Interviewer: What is the target?

Designer: A YafO family toxin from a type II toxin-antitoxin system of Glaesserella parasuis, possibly just one domain of it. The binder is a nanobody.

Interviewer: Here are the sequences, each numbered sequentially rather than by an antibody scheme.

Target: MVEIYLSPFVIMTDGLAKLINDLMLLEQSMGHFRPDTIGNWGAFEENPRAMLALVKKVHVAVSNEDFERWKKKTGQNRKSDNYLIYTKHELEENTFLILDFITPDAHQKIKSKLSDIVLFAEIFQNCHSAKIAEHFRRFEEIK

Starting binder: EVQLVESGGGVVQPGGSLRLSCVASRITFSQSVFAWYRQTPGNQRDWLATIFVTGATEYADSVKGRFTVSRDNAKNTVYLQMNSLRPEDTALYYCRDFNSRYWGQGTLVTVSS

The predicted pose of the binder on its target:
């Protein structure tokens, strides 16, 4: 069973709820299953704190223009300026925190946001499951 | 536009106590996550404590056991109780609303003989 929590930066929409579900398909398949909305999948390798807190990002397609650019591209070549940023708990099985959804211009906007994102990822990673629910809202929008 | 106003800073002797306040407006206070940070000249702002919507708290190791963050939703106010103050606690103290990412303007704390 997958448990998904939300940071204070996340503003839910139907579109974001679908992206979160698609991200779980990618994560649960260990990358073998990449939905059409999900592209480049990676980490913030130049930020040691982000790496230690297991912060990852996926590029996502949200606009018709994004999908058009991606038609002739696959996997890691599918890049966009829309980032879905998350972390998987290292010790609590199948437990995730959605840290931020940055659109548009994510490449530039991430520079001023990353330190906050990492702080909440660190808090999350240091919590046991009961404490996680005290800090973060549960993702409850299931389709 | 979100507005955060810190107060309660001042000069205090080592070992003393101060209580800082942060009054927030133009936000849904009861649904916001707040933090305290501090900054010394030439350095980045250091995270000190976070208080969540539920009232749960987390602290940086450097202040754990000496500082206590609390909130009063009826007064739209976040507090930082600072005990056993040391000269290295001298800094400009900031309140932050994580939901909006806005900062206050800061209140100065000086710990000196």
């Amino acid at each position: 069973m997958v448990e998904i929590y939300l940071s204070p930066f996340v503003i839910m929409t139907d579109g974001l709820a679908k992206l979160i579900n698609d991200l779980m398909l990618l994560e649960q398949s260990m990358g073998h299953f990449r939905p059409d909305t999900i592209g480049n999948w990676g980490a913030f390798e130049e930020n040691p704190r982000a790496m230690l807190a297991l912060v990852k990002k996926v590029h996502v397609a949200v606009s018709n223009e994004d999908f058009e650019r991606w038609k002739k591209k696959t996997g890691q070549n599918r890049k966009s300026d829309n980032y879905l940023i998350y972390t998987k708990h290292e010790l609590e099985e199948n437990t995730f925190l959605i840290l931020d959804f940055i659109t548009p211009d994510a490449h530039q906007k991430i520079k001023s946001k990353l330190s906050d994102i990492v702080l909440f990822a660190e808090i999350f990673q240091n919590c046991h499951s009961a404490k996680i629910a005290e800090h973060f809202r549960r993702f409850e929008e299931i389709k | 536009e979100v507005q955060l106003v810190e107060s309660g800073g001042g000069v205090v002797q080592p070992g003393g106590s101060l209580r800082l306040s942060c009054v927030a407006s133009r936000i849904t206070f009861s649904q916001s996550v707040f933090a305290w940070y501090r900054q010394t000249p030439g350095n980045q702002r250091d995270w000190l404590a976070t208080i969540f919507v539920t009232g749960a708290t987390e602290y940086a190791d450097s202040v754990k056991g000496r500082f206590t963050v609390s909130r009063d939703n009826a007064k739209n106010t976040v507090y930082l109780q600072m005990n056993s103050l040391r000269p290295e606690d001298t800094a400009l103290y900031y309140c932050r609303d994580f939901n909006s990412r806005y900062w206050g303007q800061g209140t100065l704390v000086t710990v000196s003989s």

Where is the site?

Designer: It spans a hydrophobic patch of target P8, F9, L119, F120, I123 and F136. Target D100, K113 and D116 lie to one side, E134 and H135 to the other. Every structure and outcome here is computed, not measured.

Interviewer: Identify the impact of the binder substitution F98L on binding strength.

Designer: Predicted binding strength increases, and this becomes the running best. In CDR3, F98 lies against target P8, F9, L119 and F120, and leucine keeps all but L119. Binder Y37 gains a hydrogen bond to target D116, while binder R101 loses its salt bridge there, and binder V33 and F52 shed some packing. A smaller hydrophobic side chain may fit more comfortably, though the contacts alone don't explain the gain.

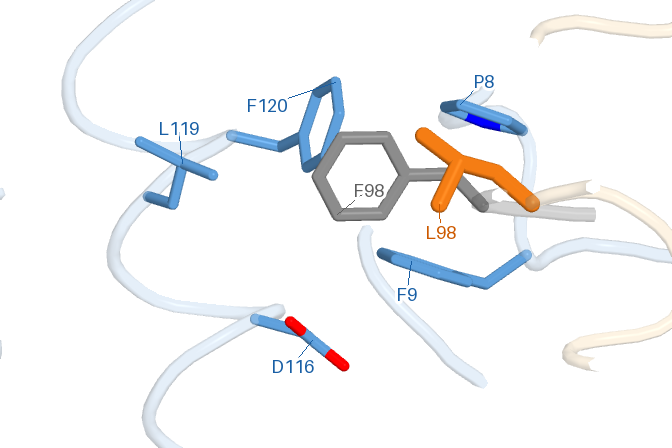
F98L beside target P8, F9, D116, L119 and F120, with the old side chain gray, the new one orange and target residues blue. The close-ups each come from a single predicted structure, whose polar contacts are dashed; the discussion ignores those that don't recur across predictions.

Interviewer: Does A56S leave binding unchanged?

Designer: No, predicted binding goes up, and we keep it. This CDR2 alanine only rests on target E134. Serine holds that contact and adds hydrogen bonds to the E134 backbone and target H135, probably because its hydroxyl reaches them with little extra bulk. Elsewhere, binder W47 and F52 gain packing and T54 loses some.

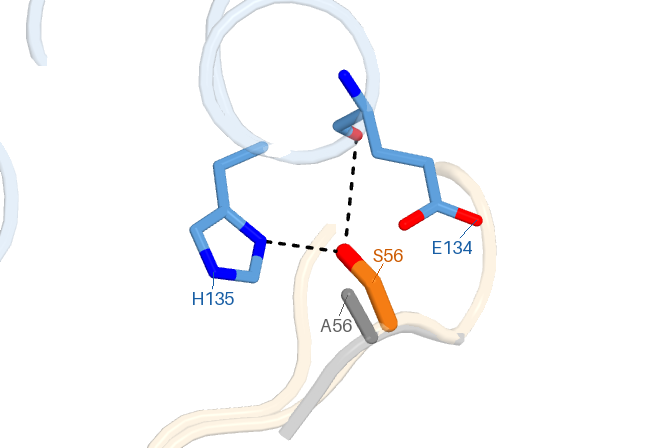
A56S with target E134 and H135.

Interviewer: Can you tell me whether T57Q with R101W damages the interface?

Designer: Yes, binding is predicted to suffer, so neither is kept. CDR2 position 57 only grazes target H135 with either residue. In CDR3, tryptophan retains arginine's packing on target F9 and K113 and touches D116, but cannot form its salt bridge to target D100. That loss is a plausible cause, though this step doesn't separate the substitutions.

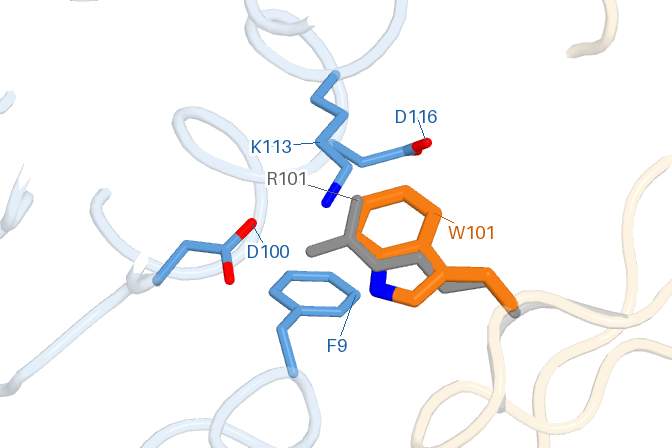
R101W with target F9, D100, K113 and D116.

Interviewer: What is the impact of F52M with E58N?

Designer: Predicted binding falls sharply, and the running best stands. In CDR2, F52 sits against target F120, H135 and F136, while E58 lies along target I123 and hydrogen-bonds to H135. The variant has no reliable docked position, so I can't describe new contacts or divide the blame.

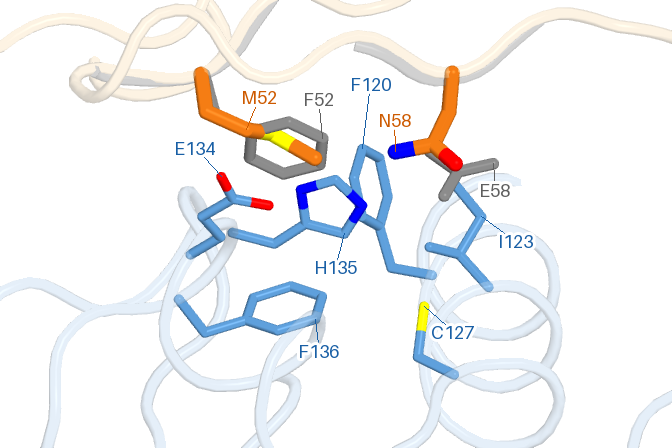
F52M and E58N laid onto the earlier design's pose, with target F120, I123, C127, E134, H135 and F136.

Interviewer: Does E58Y alone leave binding unchanged?

Designer: No, expected binding drops steeply, so glutamate stays. The binder can no longer be placed with confidence. Tyrosine can hydrogen-bond too, but its rigid, uncharged ring probably cannot reproduce glutamate's fit against target I123 and H135.

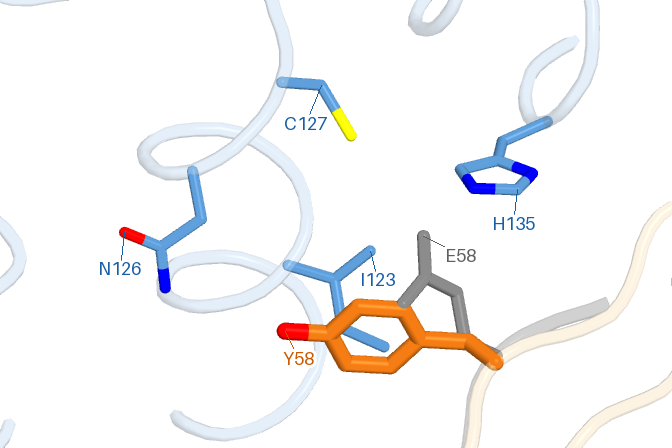
E58Y with target I123, N126, C127 and H135.

Interviewer: Would T54I with S56R damage the interface?

Designer: Yes, predicted binding suffers badly, and both are dropped. Binder T54 and S56 each hydrogen-bond to the target E134 backbone, and S56 also to H135. The variant's placement is uncertain. Isoleucine lacks a hydroxyl and arginine is far longer than serine, so either could upset this part of CDR2.

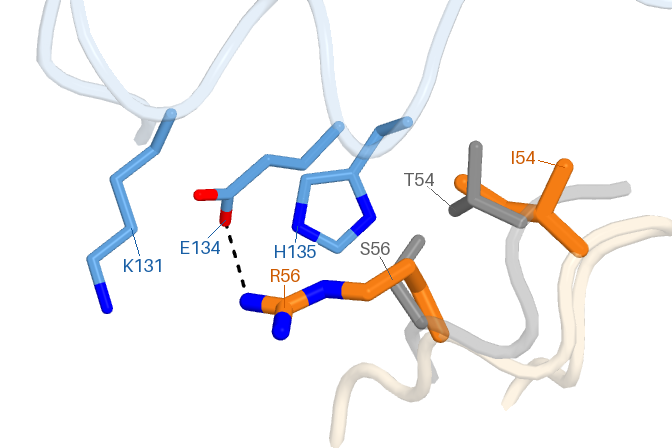
T54I and S56R with target K131, E134 and H135.

Interviewer: Identify the impact of F52M by itself.

Designer: Predicted binding strength decreases greatly, again without a dependable pose, so F52 stays. This substitution is enough to do the damage without E58N. Methionine is hydrophobic, but the ring cluster of target F120, H135 and F136 seems to need a flat aromatic partner.

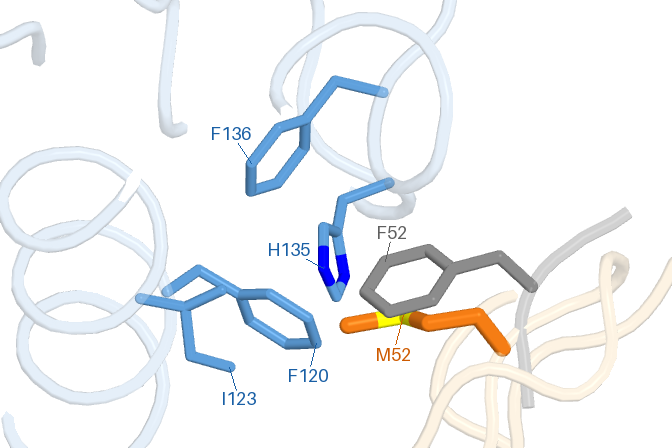
F52M with target F120, I123, H135 and F136.

Interviewer: Does R101L leave binding unchanged?

Designer: No, modelled binding goes far down, and arginine remains. Leucine makes no lasting target contact, giving up the D100 salt bridge and the packing on F9 and K113. Arginine's reach and charge apparently outweigh any repulsion from target K113. Tryptophan at least kept the packing, which may be why that variant lost less.

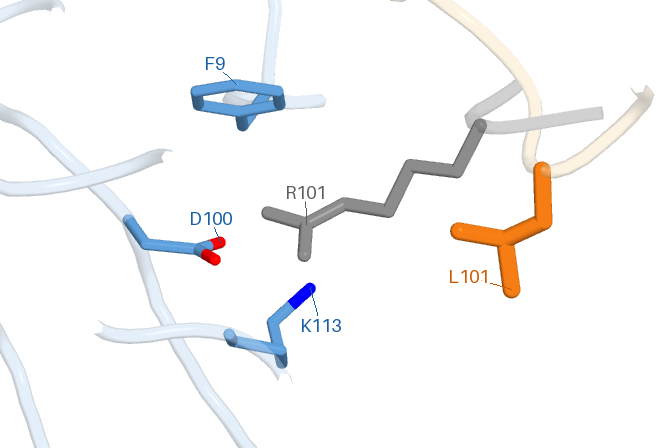
R101L with target F9, D100 and K113.

Interviewer: Can you tell me whether S56Y with E58L harms the interface?

Designer: Yes, the predicted harm is large, so we keep neither. No trustworthy pose emerges. Both side chains that hydrogen-bond to target H135 are replaced, one by a bulky ring and the other by a hydrocarbon. Either could be responsible.

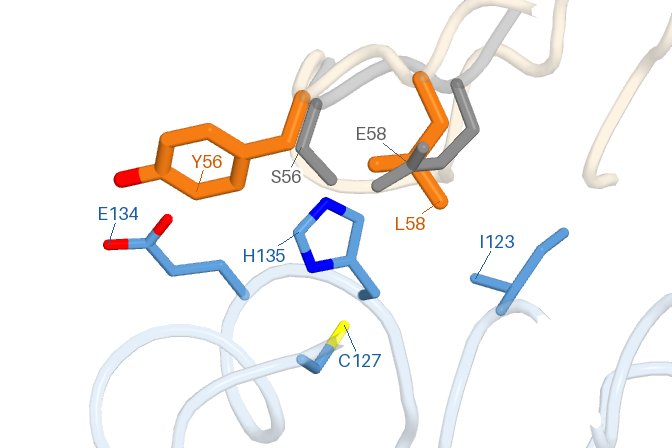
S56Y and E58L with target I123, C127, E134 and H135.

Interviewer: What is the impact of S32H with L98I?

Designer: Predicted binding strength increases, and both enter the running best. CDR1 position 32 has no persistent target contact before or after. Isoleucine touches target P8, F9 and F120, just as leucine does. Binder R101 regains its salt bridge with target D116, while binder Y37 loses its hydrogen bond there. Isoleucine's different branching might reposition CDR3, but neither substitution can take the credit alone.

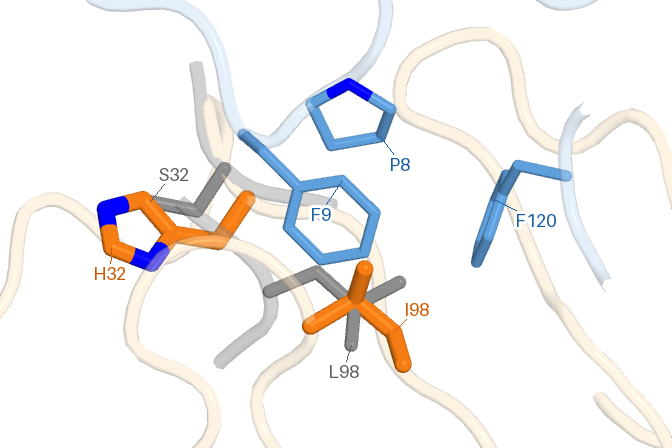
S32H and L98I, with target P8, F9 and F120.

Interviewer: Does S56F leave binding unchanged?

Designer: No, computed binding goes down heavily, so serine stays. Phenylalanine still touches target E134, but the hydrogen bonds to its backbone and to H135 vanish. Alanine lacked those too and was tolerated, so the ring's bulk probably adds to the cost.

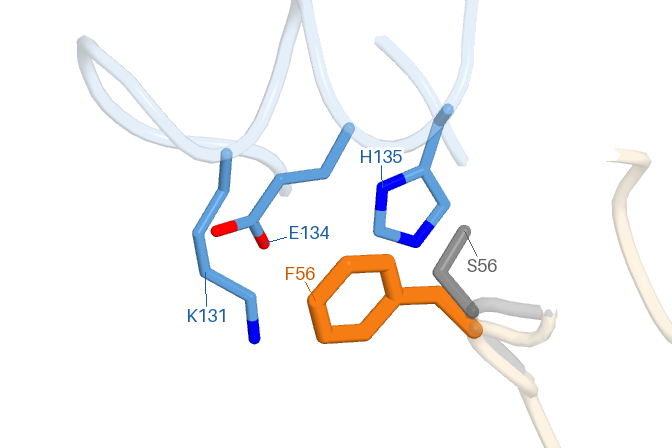
S56F with target K131, E134 and H135.

Interviewer: Would I98V damage the interface?

Designer: No, binding is predicted to hold about level, and the running best keeps isoleucine. Valine meets the same target residues, P8, F9 and F120, so isoleucine's extra carbon appears to matter little.

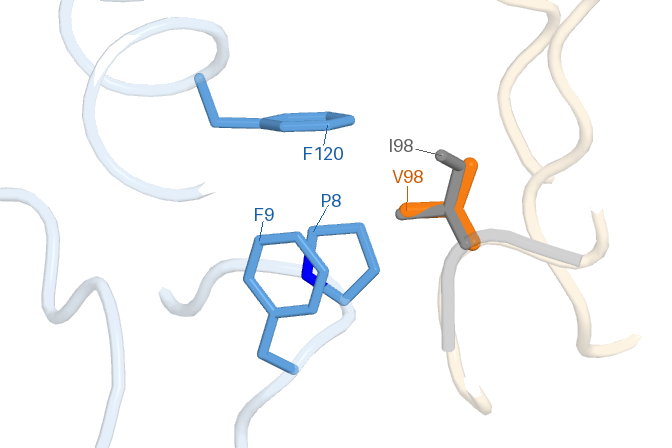
I98V with target P8, F9 and F120.

Interviewer: Identify the impact of S56N.

Designer: Predicted binding strength decreases, though less than with phenylalanine, and it is set aside. Asparagine rests on target E134 but makes none of serine's hydrogen bonds. Polarity alone seems insufficient, as the longer side chain probably puts its polar atoms in the wrong place.

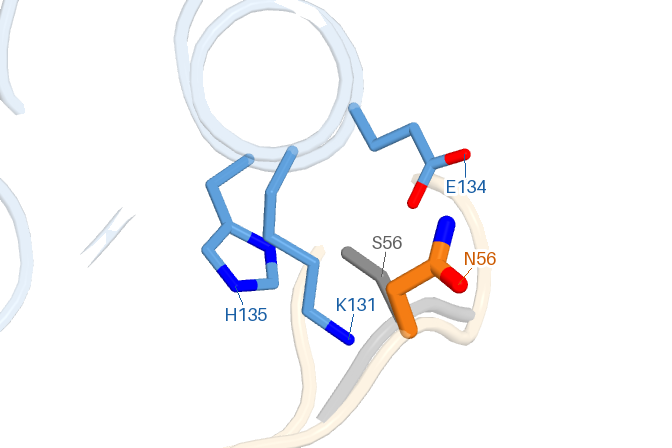
S56N with target K131, E134 and H135.

Interviewer: Does T54S leave binding unchanged?

Designer: Yes, it is essentially unchanged in the prediction, and threonine stays. Serine preserves the hydrogen bond to the target E134 backbone, suggesting that threonine's methyl group contributes little.

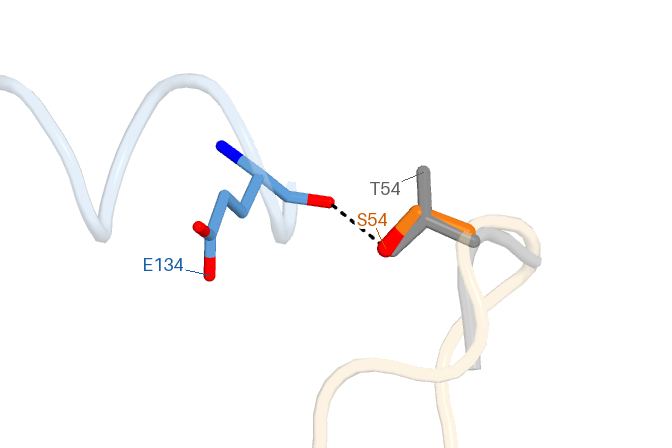
T54S with target E134.

Interviewer: Can you tell me whether F52W with T54N damages the interface?

Designer: Yes, binding is expected to suffer, and neither carries forward. Tryptophan keeps phenylalanine's partners, adds target I123 and hydrogen-bonds to the H135 backbone. Asparagine keeps the bond to the target E134 backbone and also packs against that residue. However, binder S56 loses its own bond to that backbone. The larger side chains may nudge CDR2 out of place, though I can't say which matters more. Added contacts don't guarantee a better design.

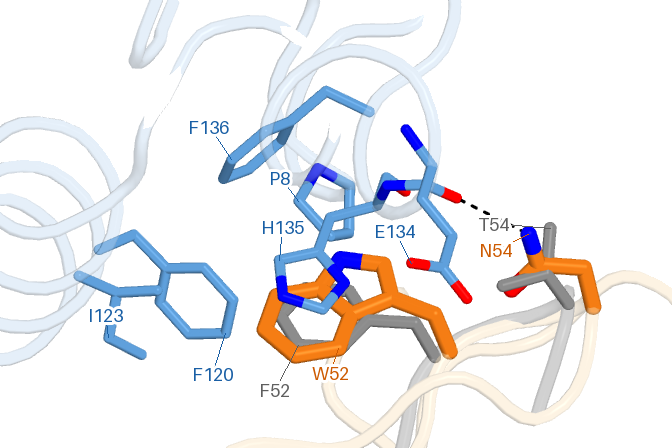
F52W and T54N with target P8, F120, I123, E134, H135 and F136.

Interviewer: What is the impact of T28I?

Designer: Predicted binding strength is about the same, so it isn't adopted. Neither residue at this CDR1 position makes a steady contact with the target, which fits the lack of effect.

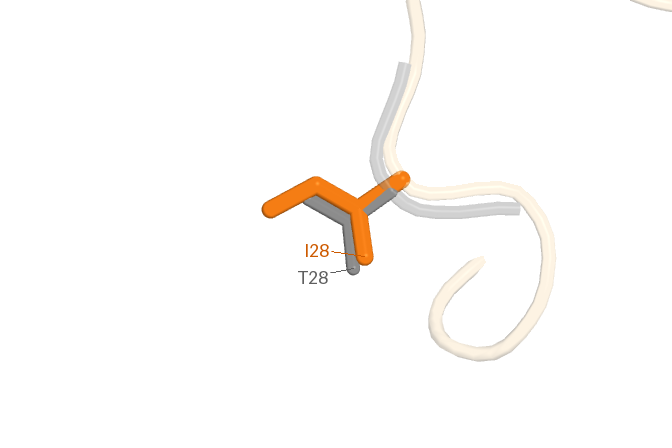
T28I, with no target residue close enough to be drawn.

Interviewer: Which design comes out best overall?

Designer: The one carrying S32H, A56S and F98I, the last reached by way of leucine. It is predicted to bind far better than the start, with a confidently modelled interface.

Final binder: EVQLVESGGGVVQPGGSLRLSCVASRITFSQHVFAWYRQTPGNQRDWLATIFVTGSTEYADSVKGRFTVSRDNAKNTVYLQMNSLRPEDTALYYCRDINSRYWGQGTLVTVSS

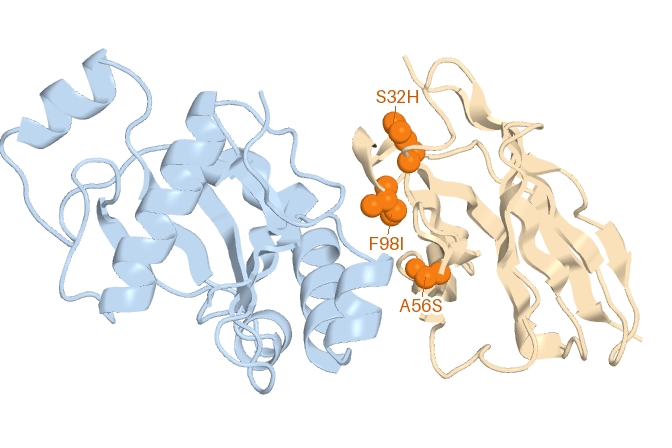
The final complex, with the target pale blue, the binder pale orange and side chains that differ from the start as orange spheres.

Interviewer: So what does this target want from a binder?

Designer: In CDR3, the predictions favor a compact aliphatic residue at 98, isoleucine or valine, against target P8, F9 and F120. They favor arginine at 101, reaching target D100 and D116. Binder R96 also pairs with D116, while V33, W47, T50 and N99 add packing, though no step varies those.

In CDR2, they favor phenylalanine at 52 against target F120, H135 and F136, threonine or serine at 54 for the E134 backbone, serine at 56 for that backbone and H135, and glutamate at 58 against I123 and H135.

They argue against anything larger than serine at 56, methionine at 52, tyrosine at 58, and trading the arginine at 101 for a hydrophobic side chain.